# A nanobody against a RelE/ParE family toxin

The starting design was a 125-residue nanobody set against a type II toxin-antitoxin system RelE/ParE family toxin from Pseudomonadota. All structures and binding outcomes here were computed, and none was measured. Residues are numbered sequentially along each chain, without an antibody numbering scheme.

Target sequence: MRIVRTTLFERSLRKLGASAADLEKLEADIAANPDAGDVIQGLRGARKARFSMAGRGKSGGGRAIYVLVVKKDVAYLLLAYSKKDQADLSPAQRKLLVEIVKELTDG

Starting nanobody: QVQLQESGGGLVQPGGSLRLSCAASGFDVEDKPVGWFRQAPGKEREFVAASITLINRTNYADSVKGRFTISTDNAKNTVYLQMNSLNSGDTAVYYCAAREKISGPLRNSGDADYWGQGTQVTVSS

Predicted structure:
């Protein structure tokens, strides 16, 4: 499974301080087991994965939102956030992600 | 208030190149679909190219593939259209256009929510 980072995902990482190693681990985990992430209701099949940010201890957990396009053998990384900053996606983030997933899966 | 301002049009010989610019205000060009349309005299406005920078996606009309390249400079909030190997069929007024929603096409003039004023490109020997 090929991993593609969207520009939105890259922007969300700048706020998190995740290391290159953290991201390589996250991407490898998704590539090895794409179906492991929880399906997010209402987001057209987008999934949520947990990942650790090194140097932040056990409480430095992150979440990555991604969507699978199976016929292209691709997982698109859409957004990352820290559980410290938000418990769940905001209404504005949900609206944006619906539109992005629609565009990635329909086109 | 959303505004789009095109520049860079002019007279060019066949085989020549031009770069068009579309400076945007009122939104970030990275966040919305932005593209180019053109209209030759007596013809309908037709799609040329579009970019959805937020998800790294570009699309081109078949007639310009391989010759035209759309790109963005987020620091200047500007979208470019690099036009190479121009021919007389490329003579038109070129319009910058943007769409409020990310999903759905930016392929027909009715898809756009915002328009620039246009810039003339003339290819003649």
């Amino acid at each position: 499974m090929r991993i593609v980072r969207t520009t939105l995902f890259e922007r969300s990482l700048r706020k998190l301080g995740a290391s290159a190693a953290d991201l390589e681990k996250l991407e490898a985990d998704i590539a090895a087991n794409p179906d492991a992430g929880d399906v997010i209701q209402g987001l057209r099949g987008a999934r949520k994965a947990r990942f650790s940010m090194a140097g932040r201890g056990k409480s430095g957990g992150g979440r990555a939102i991604y969507v699978l396009v199976v016929k292209k053998d691709v997982a698109y990384l859409l957004l990352a956030y820290s559980k410290k900053d938000q418990a769940d996606l905001s209404p504005a983030q949900r609206k944006l992600l619906v539109e992005i997933v629609k565009e990635l899966t329909d086109g | 208030q959303v505004q789009l301002q095109e520049s860079g049009g002019g007279l060019v010989q066949p085989g020549g190149s031009l770069r068009l610019s579309c400076a945007a205000s009122g939104f970030d060009v990275e966040d919305k679909p932005v593209g180019w349309f053109r209209q030759a005299p007596g013809k309908e406005r037709e799609f040329v190219a579009a970019s959805i920078t937020l998800i790294n996606r570009t699309n081109y009309a078949d007639s310009v593939k391989g010759r035209f390249t759309i790109s963005t400079d987020n620091a200047k909030n500007t979208v470019y259209l690099q036009m190479n190997s121009l021919n007389s069929g490329d003579t038109a007024v070129y319009y910058c256009a943007a769409r409020e929603k990310i999903s759905g096409p930016l392929r027909n003039s009715g898809d756009a929510d915002y328009w620039g004023q246009g810039t003339q490109v003339t290819v003649s020997s």

The nanobody sat across two target helices, one carrying Thr7, Leu8 and Arg11, the other running through Glu99 to Leu104. Its CDR1 residues Glu30 and Asp31 formed salt bridges with Arg11. CDR2 spanned both helices, while CDR3 met the target's Glu99, Lys102 and Glu103. Each step modified the reference, meaning the best design up to that point.

## The charged contacts of CDR1 and CDR2

In the first step, predicted binding strength for D31G/N56I was lower than for the starting design. The binder's Asp31 had paired with the target's Arg11, and Asn56 had hydrogen-bonded to Thr7, including its backbone. Neither new side chain can do that chemistry, but the variant had no reliable placement, and either change could have been responsible.

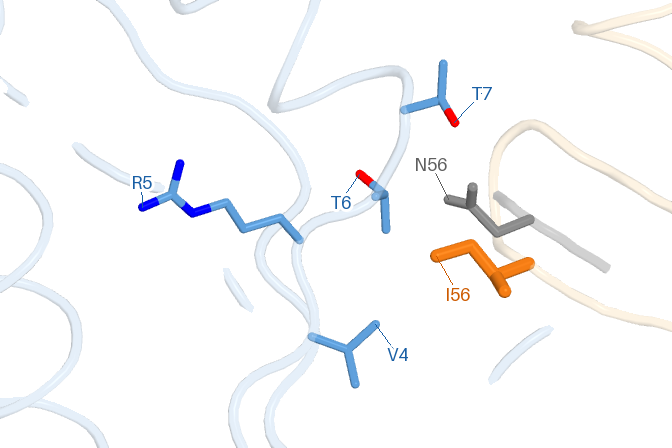
N56I beside the target's Arg5, Thr6 and Thr7, with the old side chain in gray, the new one in orange and target residues in blue. Here and below, any dashes link polar atoms that lie close in one sampled model; the text goes by what most predictions agree on, which may be fewer bonds.

E30Y/R57Q was predicted to be detrimental. Tyr30 lay against the target's Thr7 and Arg11 but could not replace Glu30's salt bridge. Arg57 had held the target's Glu103 by a salt bridge and a backbone hydrogen bond, whereas Gln57 only grazed Leu104. The binder's Asp31 also lost its salt bridge, and Asn56 and Ser103 lost contacts, suggesting a wider loosening.

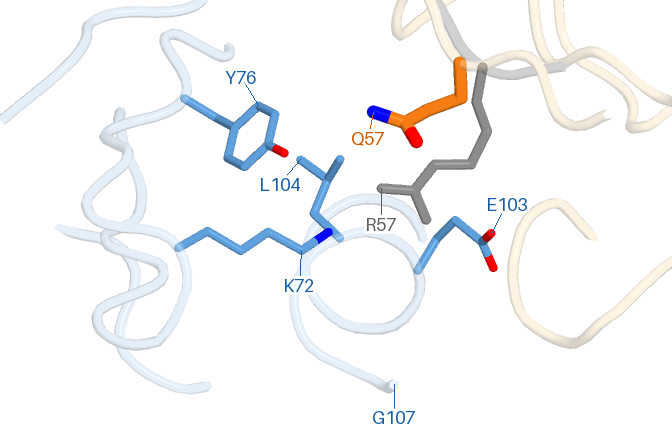
R57Q with the target's Lys72, Glu103 and Leu104.

## CDR2 between the helices

For T53A, the computed call was no difference. The binder's residue 53 hydrogen-bonded to the target's Thr7 through its own backbone, which alanine did just as threonine had. The change was not kept.

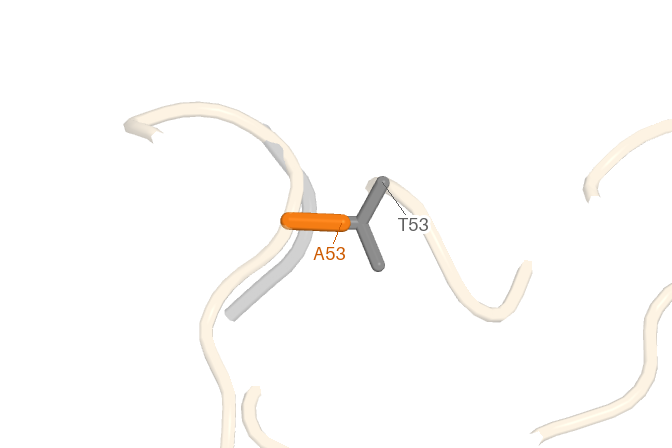
T53A, with no target residue close enough to be drawn.

After L54E, the modelled interface was plausibly far less stable. The binder's Leu54 had made backbone-to-backbone hydrogen bonds with the target's Thr7 and Leu8, its side chain resting on Leu8. With glutamate, no convincing binding mode emerged, perhaps because a charge is costly on this greasy patch.

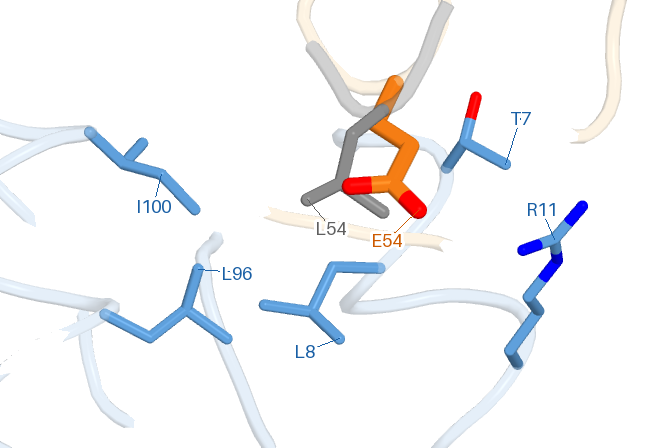
L54E among the target's Thr7, Leu8, Arg11, Leu96 and Ile100.

The prediction for L54T placed it far below the reference, again without a dependable placement. Threonine is uncharged, so charge alone could not explain both results. Leucine's hydrophobic reach toward the target's Leu8 probably helped seat the backbone bonds.

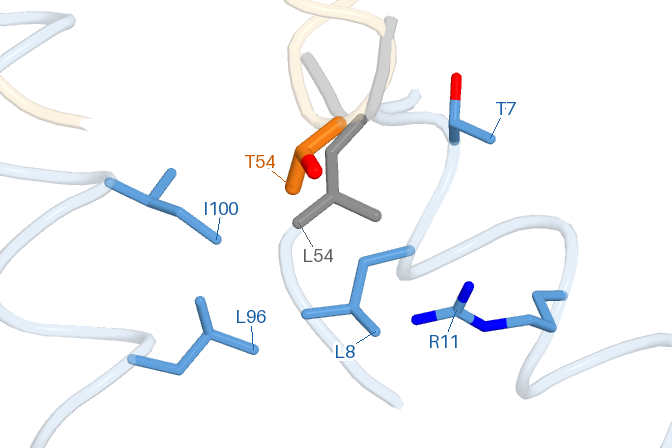
L54T near the target's Thr7, Leu8 and Ile100.

N56H/R57W was a large predicted setback. Bulky rings replaced the binder's hydrogen-bonding partner for Thr7 and its positive partner for Glu103. The complex was too uncertain to show new contacts or to apportion blame.

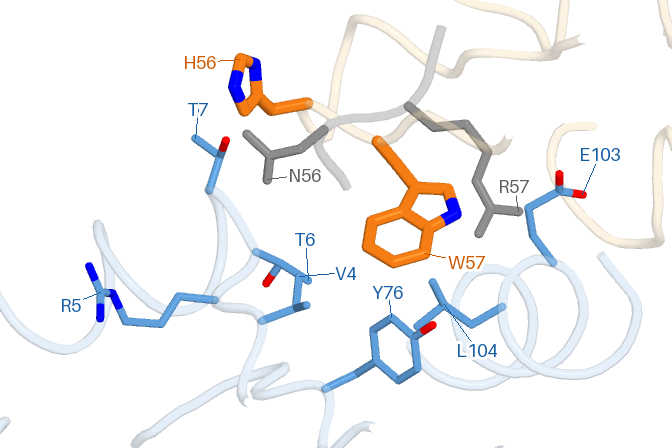
N56H/R57W with the target's Thr6, Thr7, Glu103 and Leu104.

Binding for L54M/I55T seemed far weaker in the prediction, which found no settled arrangement. The binder's Ile55 had nestled against the target's Ile100, Glu103 and Leu104. Threonine offers less hydrophobic surface there, and methionine lacks Leu54's branched shape, though their effects could not be separated.

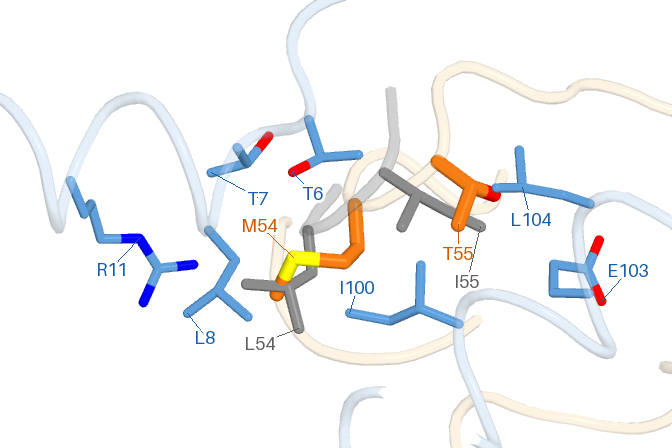
L54M/I55T with the target's Leu8, Ile100, Glu103 and Leu104.

I55L/R57K was computed to be detrimental. Leu55 touched the same target residues as isoleucine, and Lys57 kept the Glu103 salt bridge but lost arginine's backbone bond and Leu104 contact. The binder's Asn56 and Glu30 also let go of Thr7, so even these conservative changes apparently shifted the fit.

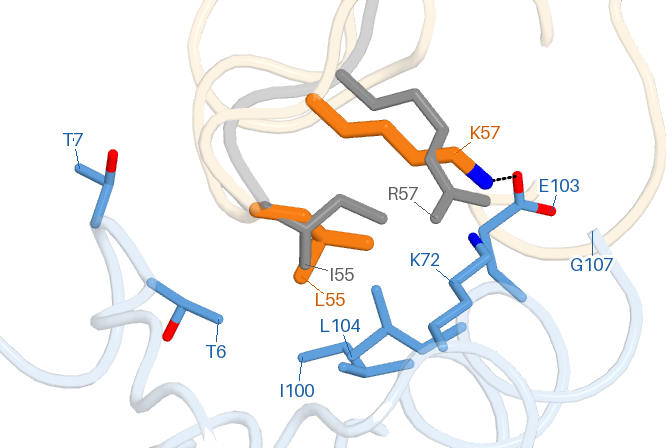
I55L/R57K with the target's Ile100, Glu103 and Leu104.

## CDR3 and the neighbouring loops

For D28T/S109V, the predicted call was better, and this variant became the reference. Neither position, in CDR1 and CDR3 respectively, touched the target steadily before or after. Direct contacts therefore did not explain the gain, although an effect on loop shape was possible.

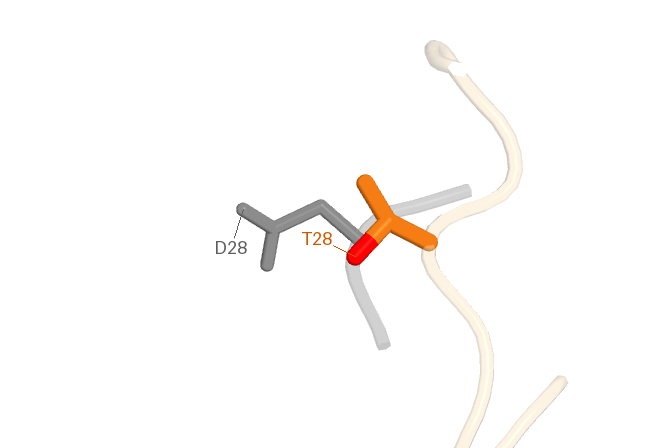
D28T, with no target residue near enough to be drawn.

L54P/G104R left the modelled interface plausibly far less stable, with no trustworthy placement. The binder's Leu54 had bonded through its backbone to Thr7 and Leu8, and Gly104 likewise to Glu103. Proline lacks a backbone NH, and arginine adds bulk where glycine has none, so either could have disrupted the fit.

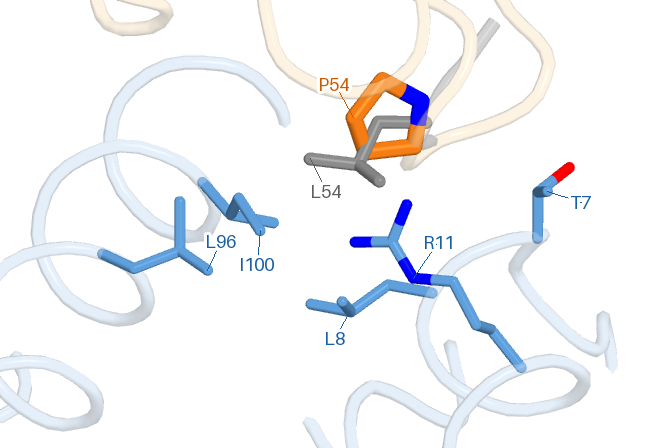
L54P with the target's Thr7, Leu8 and Ile100.

Computation placed N56S/K101R below the reference. In that reference, Asn56 leaned on the target's Thr6 and bonded to the backbone of Thr7, while the shorter Ser56 merely brushed Arg5, Thr6 and Thr7. Binder position 101 skimmed Glu99 with either side chain. The lost bond was the likelier cause, though it was not tested alone.

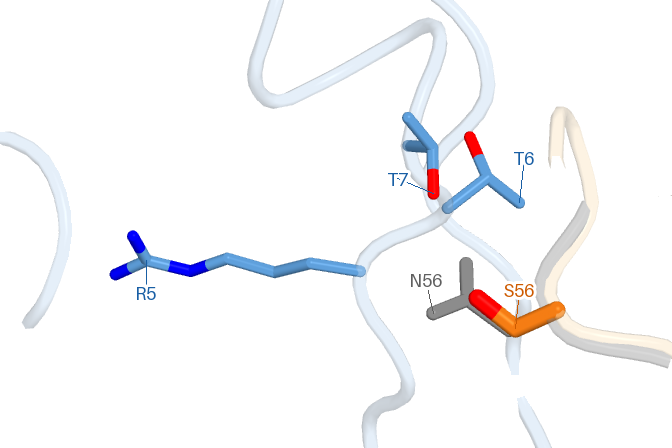
N56S beside the target's Arg5, Thr6 and Thr7.

I102P was a predicted loss relative to the reference. The binder's Ile102 had lain against the target's Glu99 and hydrogen-bonded to it through its backbone; proline, with no NH to donate, touched Leu96 instead. Further along CDR3, Ser103 left Lys102 and Gly104 lost its bond to Glu103, as though the loop had slipped.

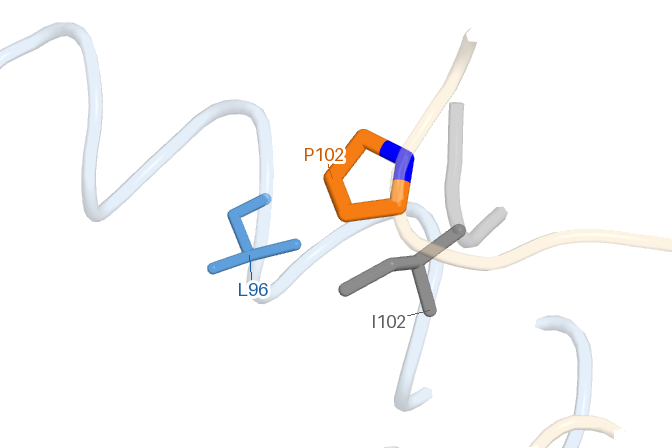
I102P near the target's Leu96, with the old binder laid onto the new pose.

## Around Thr7, Glu99 and Glu103

Predicted binding strength for E30L/R57Y was far lower than for the reference, and the variant's position was unresolved. As in E30Y/R57Q, the binder gave up Glu30's charge facing Arg11 and Arg57's facing Glu103. The two steps suggested that at least one of these pairings mattered.

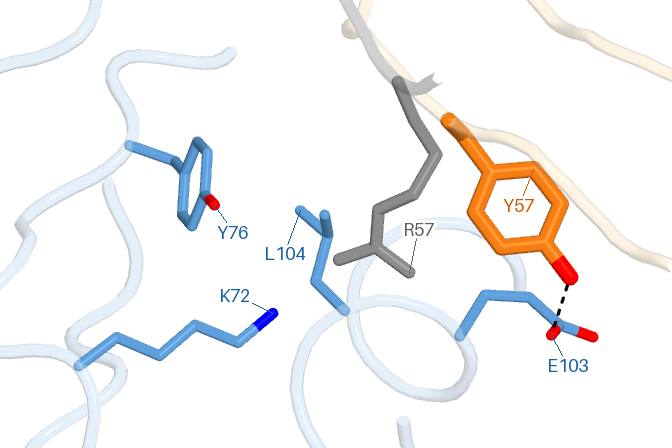
R57Y with the target's Lys72, Glu103 and Leu104.

T53I was neutral for predicted binding and was not kept. The backbone bond to the target's Thr7 survived, although the binder's Ile55 lost touch with Thr6. As with alanine, the side chain seemed to matter little.

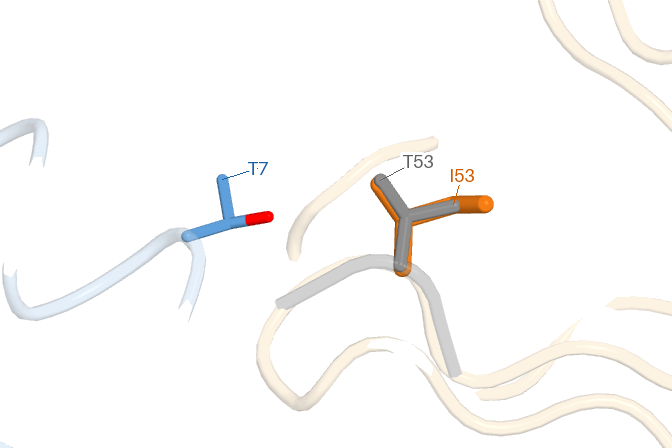
T53I beside the target's Thr7.

For I55P/I102E, the computed call was far worse, with no credible complex. Proline removed Ile55's reach toward the target's Thr6, Ile100, Glu103 and Leu104, and constrained the backbone. Glutamate put a negative charge where Ile102 had met the target's Glu99. Either could have hurt.

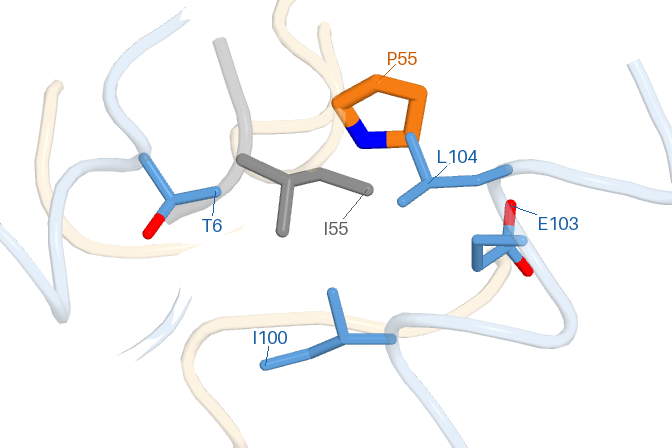
I55P with the target's Thr6, Ile100, Glu103 and Leu104.

After K101D, the predicted interface was plausibly much less stable. The binder's Lys101 had only just reached the target's Glu99, but Asp101 pressed against it, bringing like charges together. Gly104 also lost its bond to Glu103, consistent with repulsion displacing CDR3.

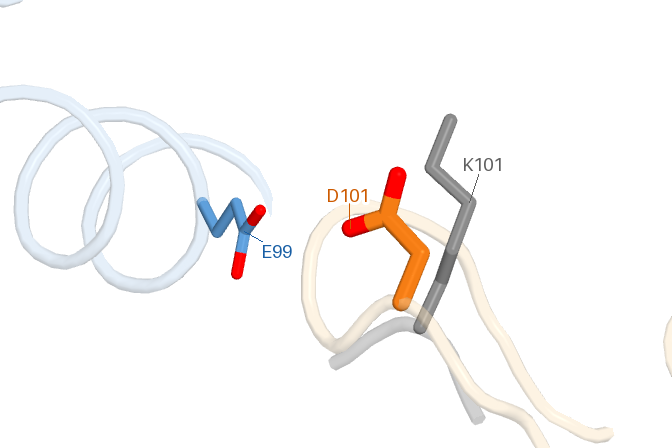
K101D beside the target's Glu99.

T53A/R57K was predicted to lie above the reference and replaced it. Ala53 kept the backbone bond to the target's Thr7. Lys57 kept both the salt bridge and the backbone bond to Glu103, without arginine's close approach to the target's positive Lys72. That relief may have helped, since T53A alone had been neutral on the starting design. However, lysine had also avoided Lys72 in the unfavorable I55L/R57K, so any benefit probably depended on its surroundings.

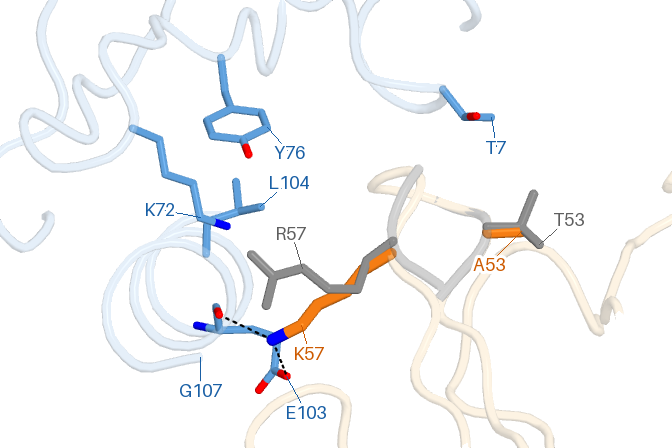
T53A/R57K with the target's Thr7, Lys72, Glu103 and Leu104.

L106M was a predicted improvement over the reference and was carried forward. Neither leucine nor methionine at this CDR3 position made lasting contact with the target, which left the gain unexplained.

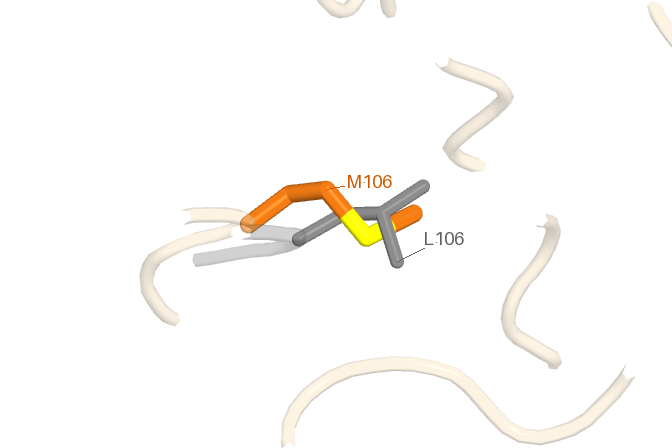
L106M, with no target residue close enough to be drawn.

## What this target wants

The best design overall carried D28T/T53A/R57K/L106M/S109V. Its predicted binding was far better than the start's, and its interface was modelled with confidence.

Final nanobody: QVQLQESGGGLVQPGGSLRLSCAASGFTVEDKPVGWFRQAPGKEREFVAASIALINKTNYADSVKGRFTISTDNAKNTVYLQMNSLNSGDTAVYYCAAREKISGPMRNVGDADYWGQGTQVTVSS

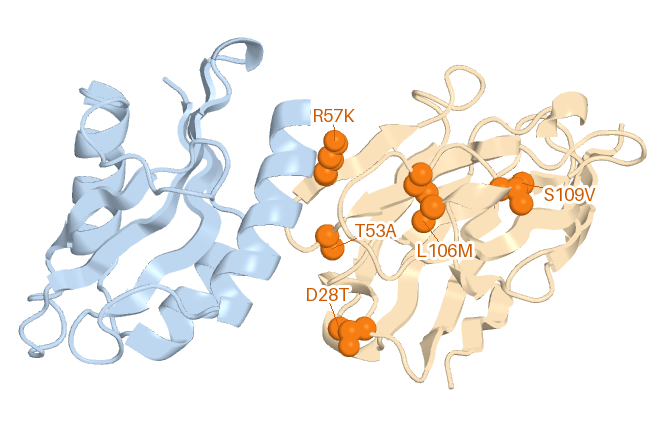
The final complex, with the target in pale blue, the binder in pale orange and the side chains that differ from the start as orange spheres.

The predictions favor a CDR2 that bridges both helices: Leu54 against the target's Leu8, Ile55 against Ile100 and Leu104, and Asn56 hydrogen-bonding to Thr7. Position 53 contributes its backbone and tolerated threonine, alanine or isoleucine. Around this core, they favor acidic residues at binder positions 30 and 31 facing Arg11, and a positive one at 57 facing Glu103. Of these positions, only 53 and 54 were changed alone, so the other preferences are less certain.

In CDR3, the predictions favor keeping Ile102 and Ser103 against the target's Glu99, with Gly104 bonding to Glu103. They argue against acidic side chains near Glu99, polar replacements for Leu54, and proline in the contacting stretches. Changes outside the direct contacts are also worth exploring, since the designs that introduced Thr28 with Val109, and then Met106, both gained in predicted binding.